Designing a minibinder for a Streptomyces LanC family protein

A tryptophan stands out on one helix of the target, a lanthionine synthetase LanC family protein from Streptomyces phaeochromogenes. It belongs to a site rich in alanine and leucine that also includes tyrosines and acidic residues. Every structure and outcome here reflects how a structure prediction model sees the interface, and none comes from an experiment.

Target sequence: MITGAPDDAETLAVGALEWLLKAARDVDDGLTWPNTLADDEFNPTLYNGTSGVLPALLDAWRYFADDRYADAALRGARSVADALDDWEDSGLYTGVAGMAVALQGVHRVLGDTAAGASAERALDVLRSRYDGAGWND

Starting binder, 76 residues: MTEEELKGFTAEELIDEAAAIVAEVKSNGSLTEEEFEEFLKEFEDIWDALQEKPKTIKYMAIFISYLMEMAKLLKK

Here is the predicted structure of the unmutated complex.
Amino acid sequence: MITGAPDDAETLAVGALEWLLKAARDVDDGLTWPNTLADDEFNPTLYNGTSGVLPALLDAWRYFADDRYADAALRGARSVADALDDWEDSGLYTGVAGMAVALQGVHRVLGDTAAGASAERALDVLRSRYDGAGWND
Amino acid sequence: MTEEELKGFTAEELIDEAAAIVAEVKSNGSLTEEEFEEFLKEFEDIWDALQEKPKTIKYMAIFISYLMEMAKLLKK
């Protein structure tokens, strides 16, 4: 009789995802998520911002096939990509490496060519920093 | 774990609890209906507790990913 337990989990997930989408902020033609709701600072990184949100949206799109989540992930990828050239930290958690991981995830899951190109651009930034020719820190 | 005890947890500790539940469900070959309902109730309580924390958006997103994983496991 009971088919409600999977539906209850799905209902909770949809509510949580609606909360997450409402926490997003419009920037130019993209979306960004701050570290906290009180924070006005845009953060593109895996640990403190938008790159950390994208995997949840991709998971949601895979599960529900609802374009809201794919659209949000694509817009989030745009804001992350726009920050690549100016973001000084190179690391996984708070830097360009983590942003590259998130962009590649969007490319892999959604097939989005622009996100793939942005992930490659992120790797080019990192390689430039390793080669030492343009290192400023 | 009680709802009151969860409210005393940090956001990181709440995420660790959600991850532990997912790991236990994955390692268990079969769940009774009562075990399943108990785990889902704890997920609801964790979500409620997270709502009361100084929110870090990434932890809420991570929780949502665990919740999605639970939803997949429950469809089996």

The binder uses its third and fourth helices. Its Trp47, Ile57 and Met60 gather around the target's tryptophan, Trp19, while its Ile64 lies against target Ala16, Leu17 and Leu20. Each mutant is made from, and compared with, the best design so far, called the reference.

What happens when L67V and L74M exchange hydrophobic side chains on the fourth helix?

Result: The mutant ranks about the same, and the reference stays. The smaller Val67 still meets target Leu12 and Ala13, and Met74 reaches target Ala5 as well as Pro6. Elsewhere, binder Lys58 loses its hydrogen bond to the backbone of target Tyr47.

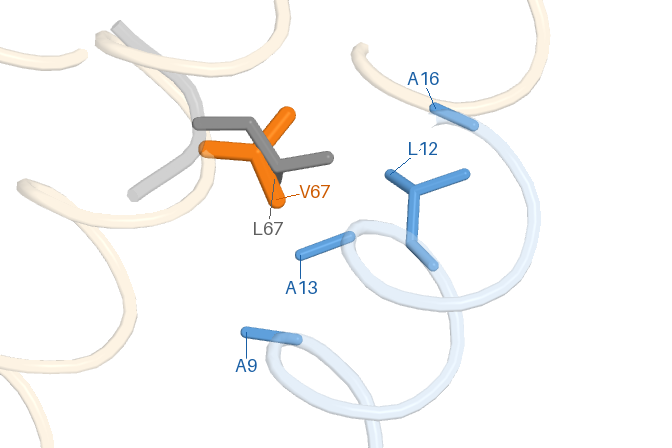
L67V is shown with the old side chain gray, the new one orange, and target Ala9, Leu12, Ala13 and Ala16 blue. Here and below, any dashes link polar atoms that lie close in one sampled model; some don't hold up in repeat predictions, and the text doesn't count them.

How does the binder respond to the conservative pair Q51N and I64L?

Result: It ranks worse. Leu64 keeps target Leu17 but trades Ala16 and Leu20 for Ala13 and Ala56, while Asn51 gives up a faint touch on target Trp19. Moving the branch in side chain 64 may spoil its fit, though either substitution could be responsible.

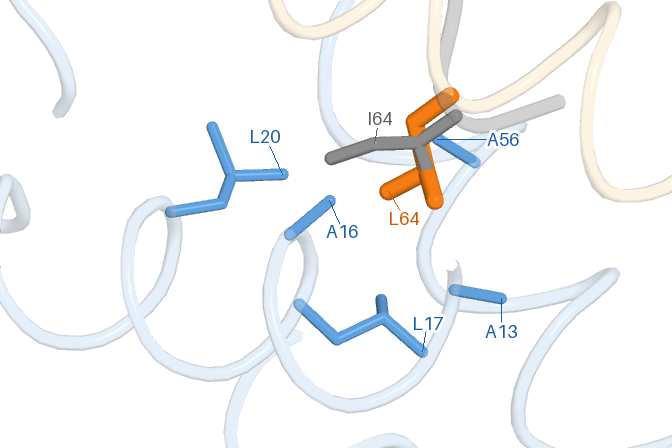
I64L among target Ala13, Ala16, Leu17, Leu20 and Ala56.

What does K75I do near the end of the fourth helix?

Result: The mutant is predicted to bind more weakly. Lys75 forms a salt bridge with target Glu10 and rests against Tyr63. The shorter, uncharged isoleucine only grazes them, suggesting that this position needs reach and positive charge.

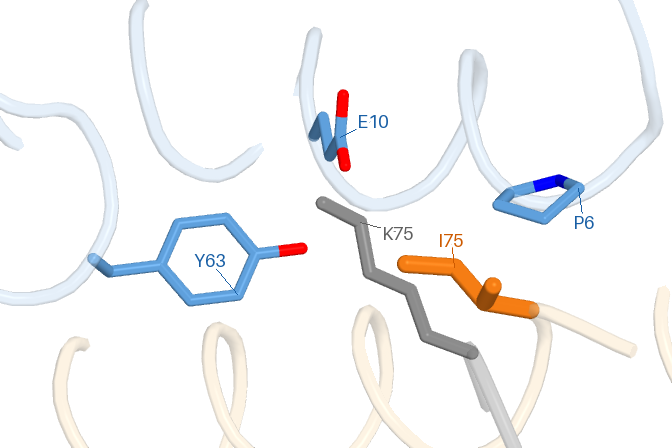
K75I beside target Pro6, Glu10 and Tyr63.

And K55A, in the loop between the binding helices?

Result: This mutant ranks better and becomes the reference. Lys55 only brushes target Asn35 and Thr36, and alanine keeps a light touch on Thr36. The contacts offer no clear explanation for the gain.

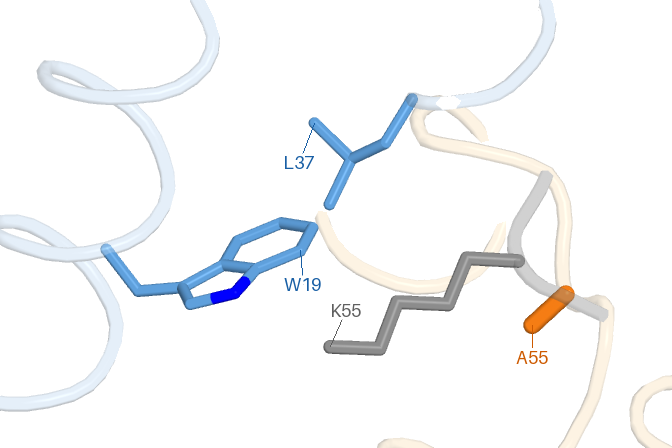
K55A with target Trp19 and Leu37.

What follows from E44L on the third helix and K58G on the fourth?

Result: The pair ranks lower. Leu44 makes less contact with target Leu12 than glutamate does. Gly58 loses the lysine's packing against target Tyr47 and Gly52 and its hydrogen bond to the Tyr47 backbone, and polar links to target Asp59 and Glu10 disappear elsewhere. Glycine may also loosen the helix.

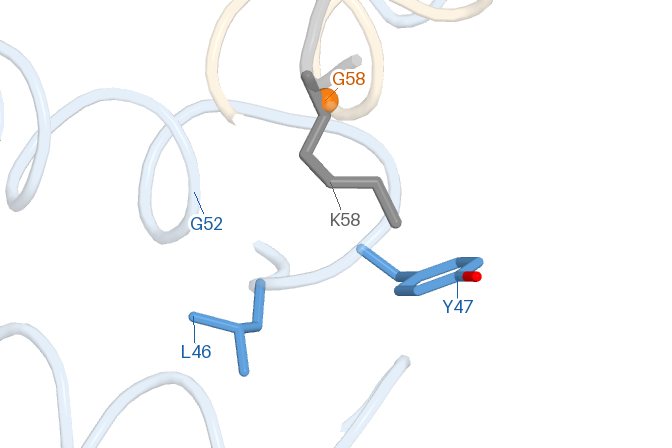
K58G near target Leu46, Tyr47 and Gly52.

Does F43N, on the third helix, make a difference?

Result: Predicted binding is weaker. Both side chains merely skim target Leu12, so the contacts do not account for it. Phenylalanine may support the binder's own fold better than the small, polar asparagine.

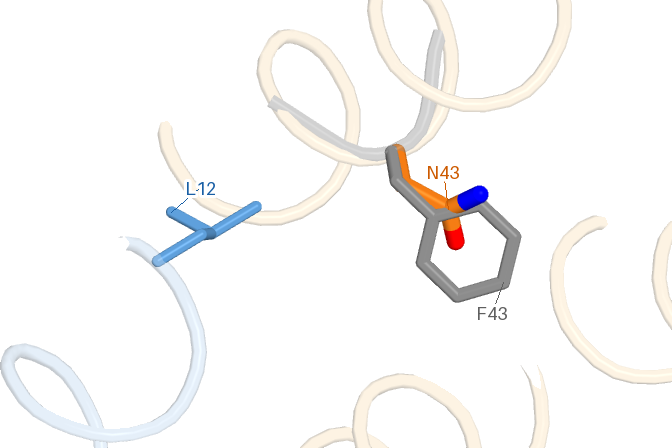
F43N beside target Leu12.

How do E44Q, M60R and K75E fare together?

Result: They rank far worse. Glu75 puts a negative charge near target Glu10, replacing a salt bridge with likely repulsion. Arg60 still lies against target Trp19, and Gln44 eases off target Leu12. The charge reversal is a plausible cause, although it is not tested alone.

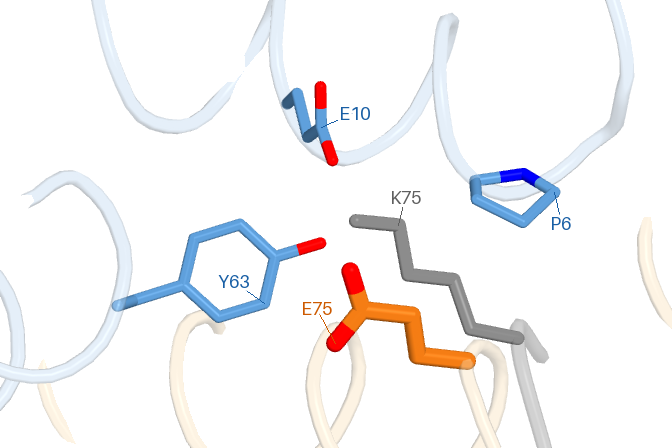
K75E with target Pro6, Glu10 and Tyr63.

What if A71R puts a long, positive side chain on the fourth helix?

Result: The mutant is predicted to bind far more weakly. Ala71 touches only target Tyr63, whereas arginine adds a hydrogen bond to it, packing against Ala9 and a salt bridge with Glu10. However, binder Lys75 loses its own bridge to that glutamate, and binder Ala61 leaves target Leu20. The arginine seems to gain contacts at the expense of existing ones.

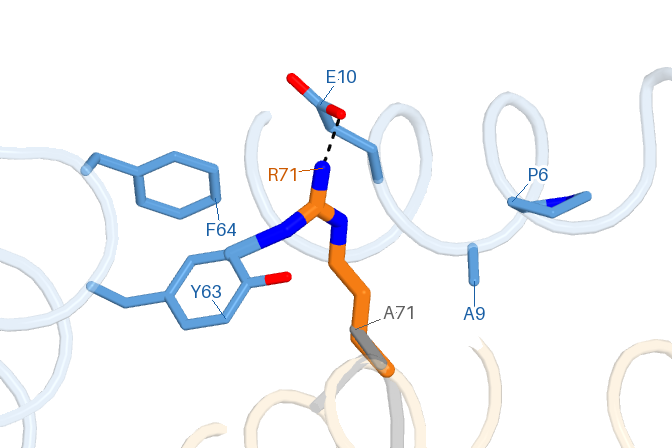
A71R among target Pro6, Ala9, Glu10, Tyr63 and Phe64.

Where do Q51S and I64F leave the design?

Result: It ranks far lower. Ser51, like glutamine, hardly meets target Trp19. Phe64 shifts from target Ala16 and Leu20 toward Ala13, Ala56 and Ala60. Binder Ile57 loses its backbone hydrogen bond with target Asn35, and binder Ser65 its bond to target Asp59, as though the bulky ring displaces the helix.

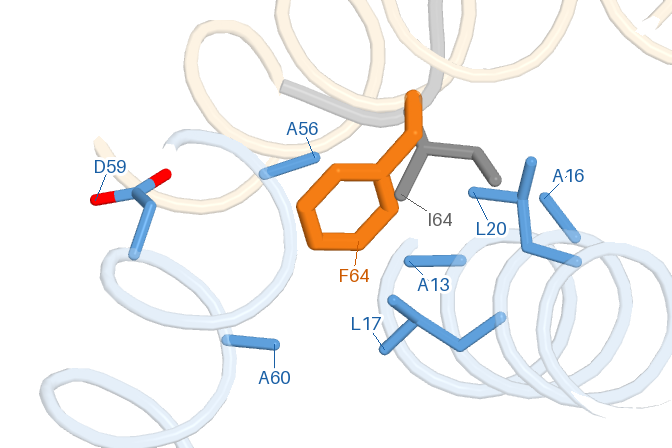
I64F amid target residues including Ala16, Leu17, Leu20 and Ala56.

What comes of removing a side chain altogether with M60G?

Result: The ranking is essentially unchanged, so the reference keeps Met60. Glycine gives up most of the contact with target Trp19, but binder Gln51 now hydrogen-bonds to that tryptophan, which may compensate.

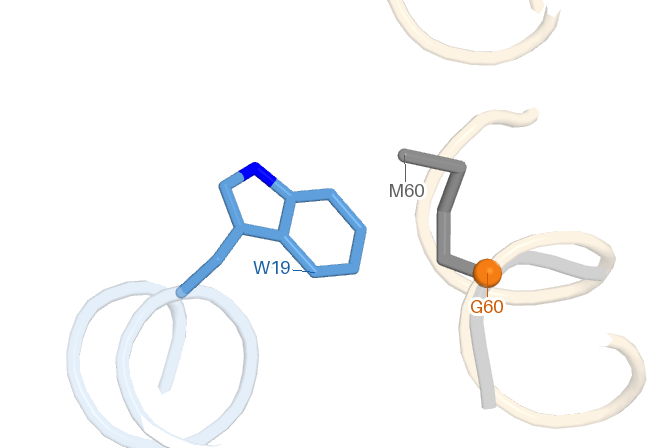
M60G next to target Trp19.

How does F36M on the third helix combine with A71I?

Result: The mutant is predicted to bind more tightly, and both substitutions carry forward. Ile71 adds target Ala9 and Glu10 to the Tyr63 contact, plausibly filling space that alanine leaves empty without taking binder Lys75's partner. Met36 touches target Ala5 less than phenylalanine does, while binder Leu40 picks it up. The two contributions cannot be separated.

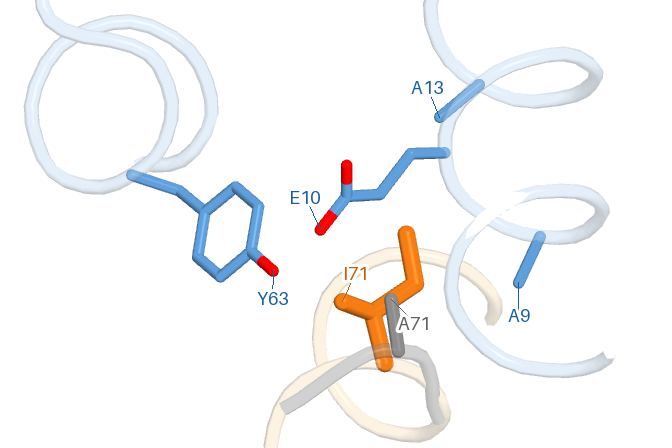
A71I among target Ala9, Glu10, Ala13 and Tyr63.

What about E33L on the third helix with A55E in the loop?

Result: This combination ranks worse. Leu33 loses the glutamate's faint contact with the target's N-terminus, and Glu55 only brushes target Asn35 and Thr36. Such small changes explain little, though both long, charged residues seen at position 55 appear less suitable than alanine.

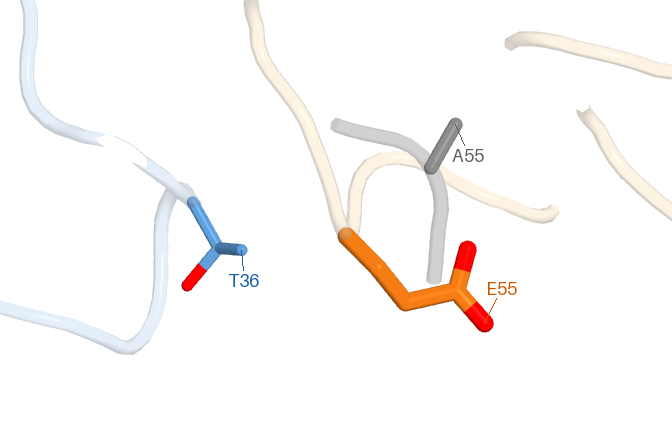
A55E beside target Thr36.

What is the effect of E37Q, E44M and I71Y?

Result: Predicted binding is much weaker. Gln37 gains a hydrogen bond to target Asp8, and Met44 keeps target Leu12. Tyr71 switches from target Tyr63 to Phe64, and binder Lys75 loses its bridge to target Glu10. As with arginine, the side chain at 71 may be too large.

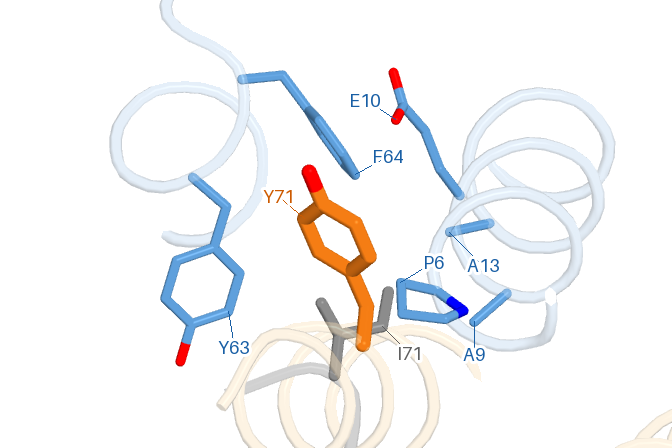
I71Y amid target residues including Ala9, Glu10, Tyr63 and Phe64.

Suppose E37Q comes with S65R and K75R instead?

Result: The mutant ranks higher and is the new reference. Ser65 scarcely reaches target Ala56 and Asp59, but arginine lies along Pro55 and Ala56 and forms a salt bridge with Asp59. Arg75 keeps target Pro6 and Glu10, adding a bridge to Asp7 and a hydrogen bond to Tyr63. Gln37 again bonds to target Asp8. All three changes plausibly suit this acidic surface, so none takes sole credit.

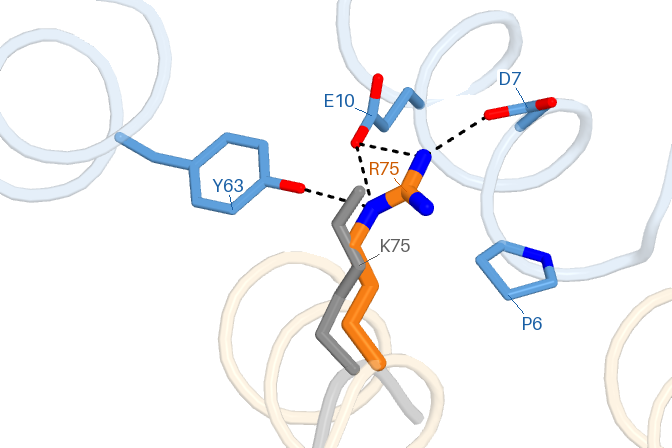
K75R with target Pro6, Asp7, Glu10 and Tyr63.

How does a mutant carrying L40A, F43I and R65F compare?

Result: It ranks lower. Ala40 retains target Ala5 but no longer reaches Asp8 or Ala9. Phe65 rests on target Pro55 and Asp59 but cannot form a salt bridge, and Ile43 remains marginal to target Leu12. Binder Glu33 and Gln37 also lose their hydrogen bonds to the target, so both helices may share the cost.

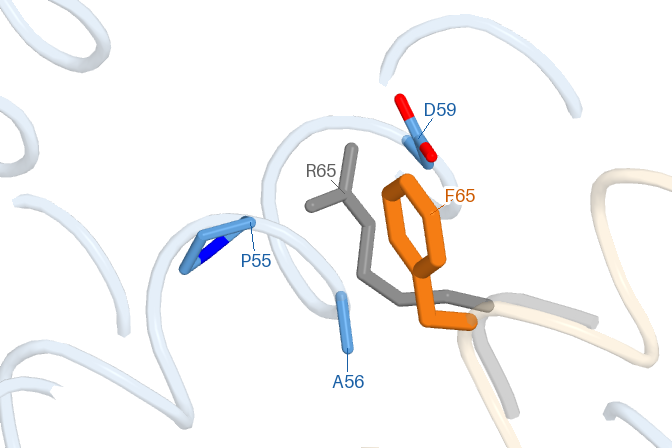
R65F near target Pro55, Ala56 and Asp59.

Does shortening an acidic side chain with E33D matter?

Result: The mutant ranks level with the reference and is not kept. Glu33 touches target Gly4 and hydrogen-bonds to the backbone of Ala5, whereas aspartate finds no lasting contact. These peripheral interactions apparently contribute little.

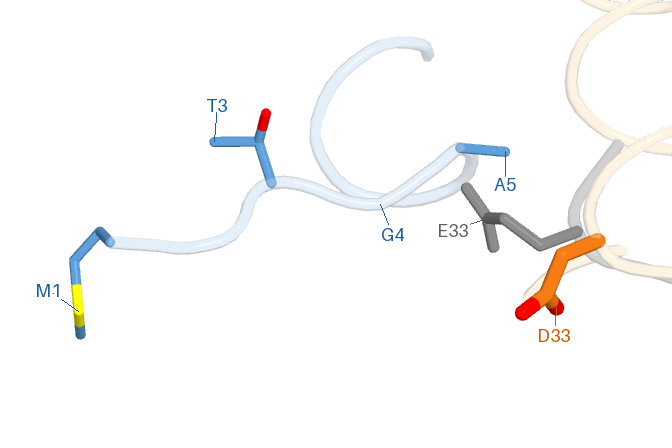
E33D beside target Met1, Thr3, Gly4 and Ala5.

What happens when I64M accompanies E33D?

Result: The pair ranks far worse. Asp33 again sits clear of the target, and Met64 gains target Ala13 but loses Leu20 and Ala56. Since E33D alone is neutral, I64M is the likely cause. Leucine, phenylalanine and methionine all lose target Leu20, suggesting that isoleucine's shape matters here.

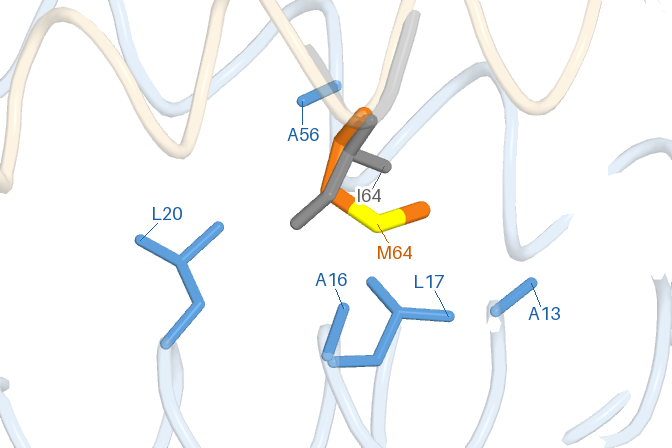
I64M among target Ala13, Ala16, Leu17, Leu20 and Ala56.

And if M60G returns alongside L67K?

Result: The mutant is predicted to bind more tightly and becomes the reference. Lys67 keeps target Ala13 and exchanges Leu12 for Ala16, presumably using the hydrocarbon part of its side chain. Gly60 again withdraws from target Trp19, and binder Gln51 both packs against and hydrogen-bonds to it. M60G alone is neutral in an earlier reference, which hints at a role for L67K or the combination.

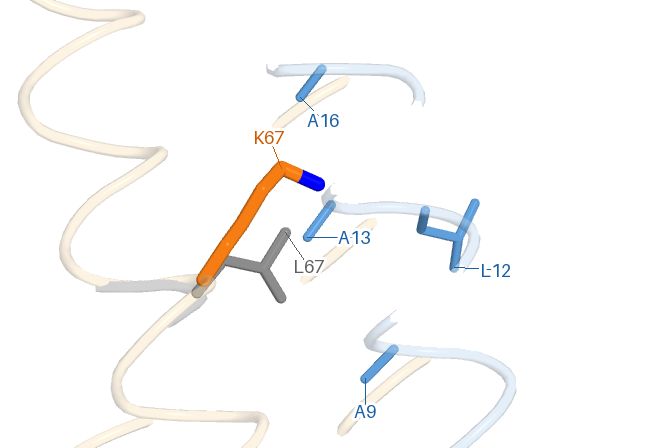
L67K with target Ala9, Leu12, Ala13 and Ala16.

What do L40Y and K58E bring?

Result: The mutant ranks worse. Tyr40 keeps target Ala9 but loses Ala5 and Asp8, and binder Glu33 and Met36 also let go of that end of the target, perhaps pushed away by the ring. Lys58 hydrogen-bonds to target Asn48, while Glu58 bonds to its backbone and also meets Gly52. The losses cluster near position 40, though neither substitution is isolated.

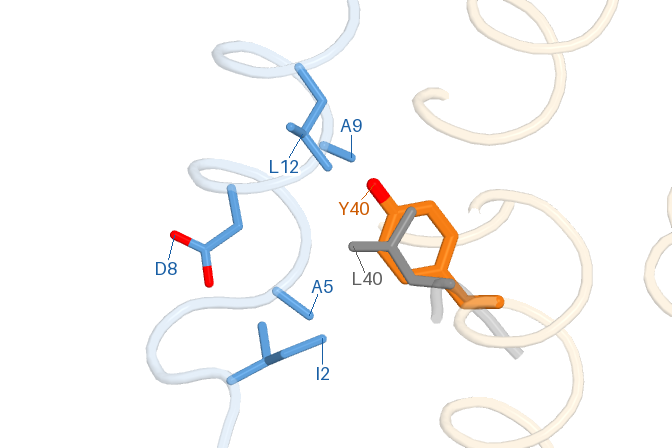
L40Y among target Ile2, Ala5, Asp8, Ala9 and Leu12.

The best design overall carries F36M, E37Q, K55A, M60G, S65R, L67K, A71I and K75R. It ranks far better than the start, and its interface is predicted with confidence.

Final binder: MTEEELKGFTAEELIDEAAAIVAEVKSNGSLTEEEMQEFLKEFEDIWDALQEKPATIKYGAIFIRYKMEMIKLLRK

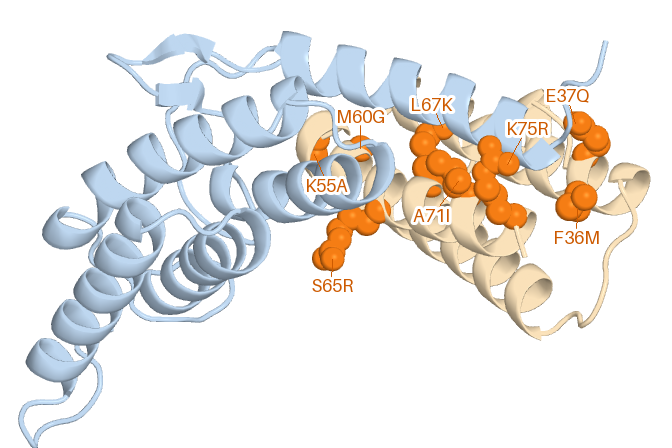
The final complex, with the target pale blue, the binder pale orange and side chains that differ from the start as orange spheres.

For this target, the predictions favor a closely fitted hydrophobic center with positive charges beside it. On the fourth helix, that means isoleucine at 64 against target Leu17 and Leu20, and a medium-sized hydrophobic residue such as isoleucine at 71 against target Ala9 and Tyr63. Arginine at 65 faces target Asp59, and arginine at 75 faces target Asp7 and Glu10, both favored in company with glutamine at 37 near target Asp8. The preferred design also has leucine at 40, phenylalanine at 43, alanine at 55, and lysine at 67 together with glycine at 60. Binder Trp47 and Ile57 around target Trp19, and binder Met68 against target Tyr63 and Phe64, supply much of the remaining interface, although no mutant tests them.

The predictions argue against replacing binder Ile64, putting arginine or tyrosine at 71, or removing the positive charge at 75. Less certainly, because these substitutions come in combinations, they also disfavor a much smaller or larger residue at 40 and the loss of lysine at 58.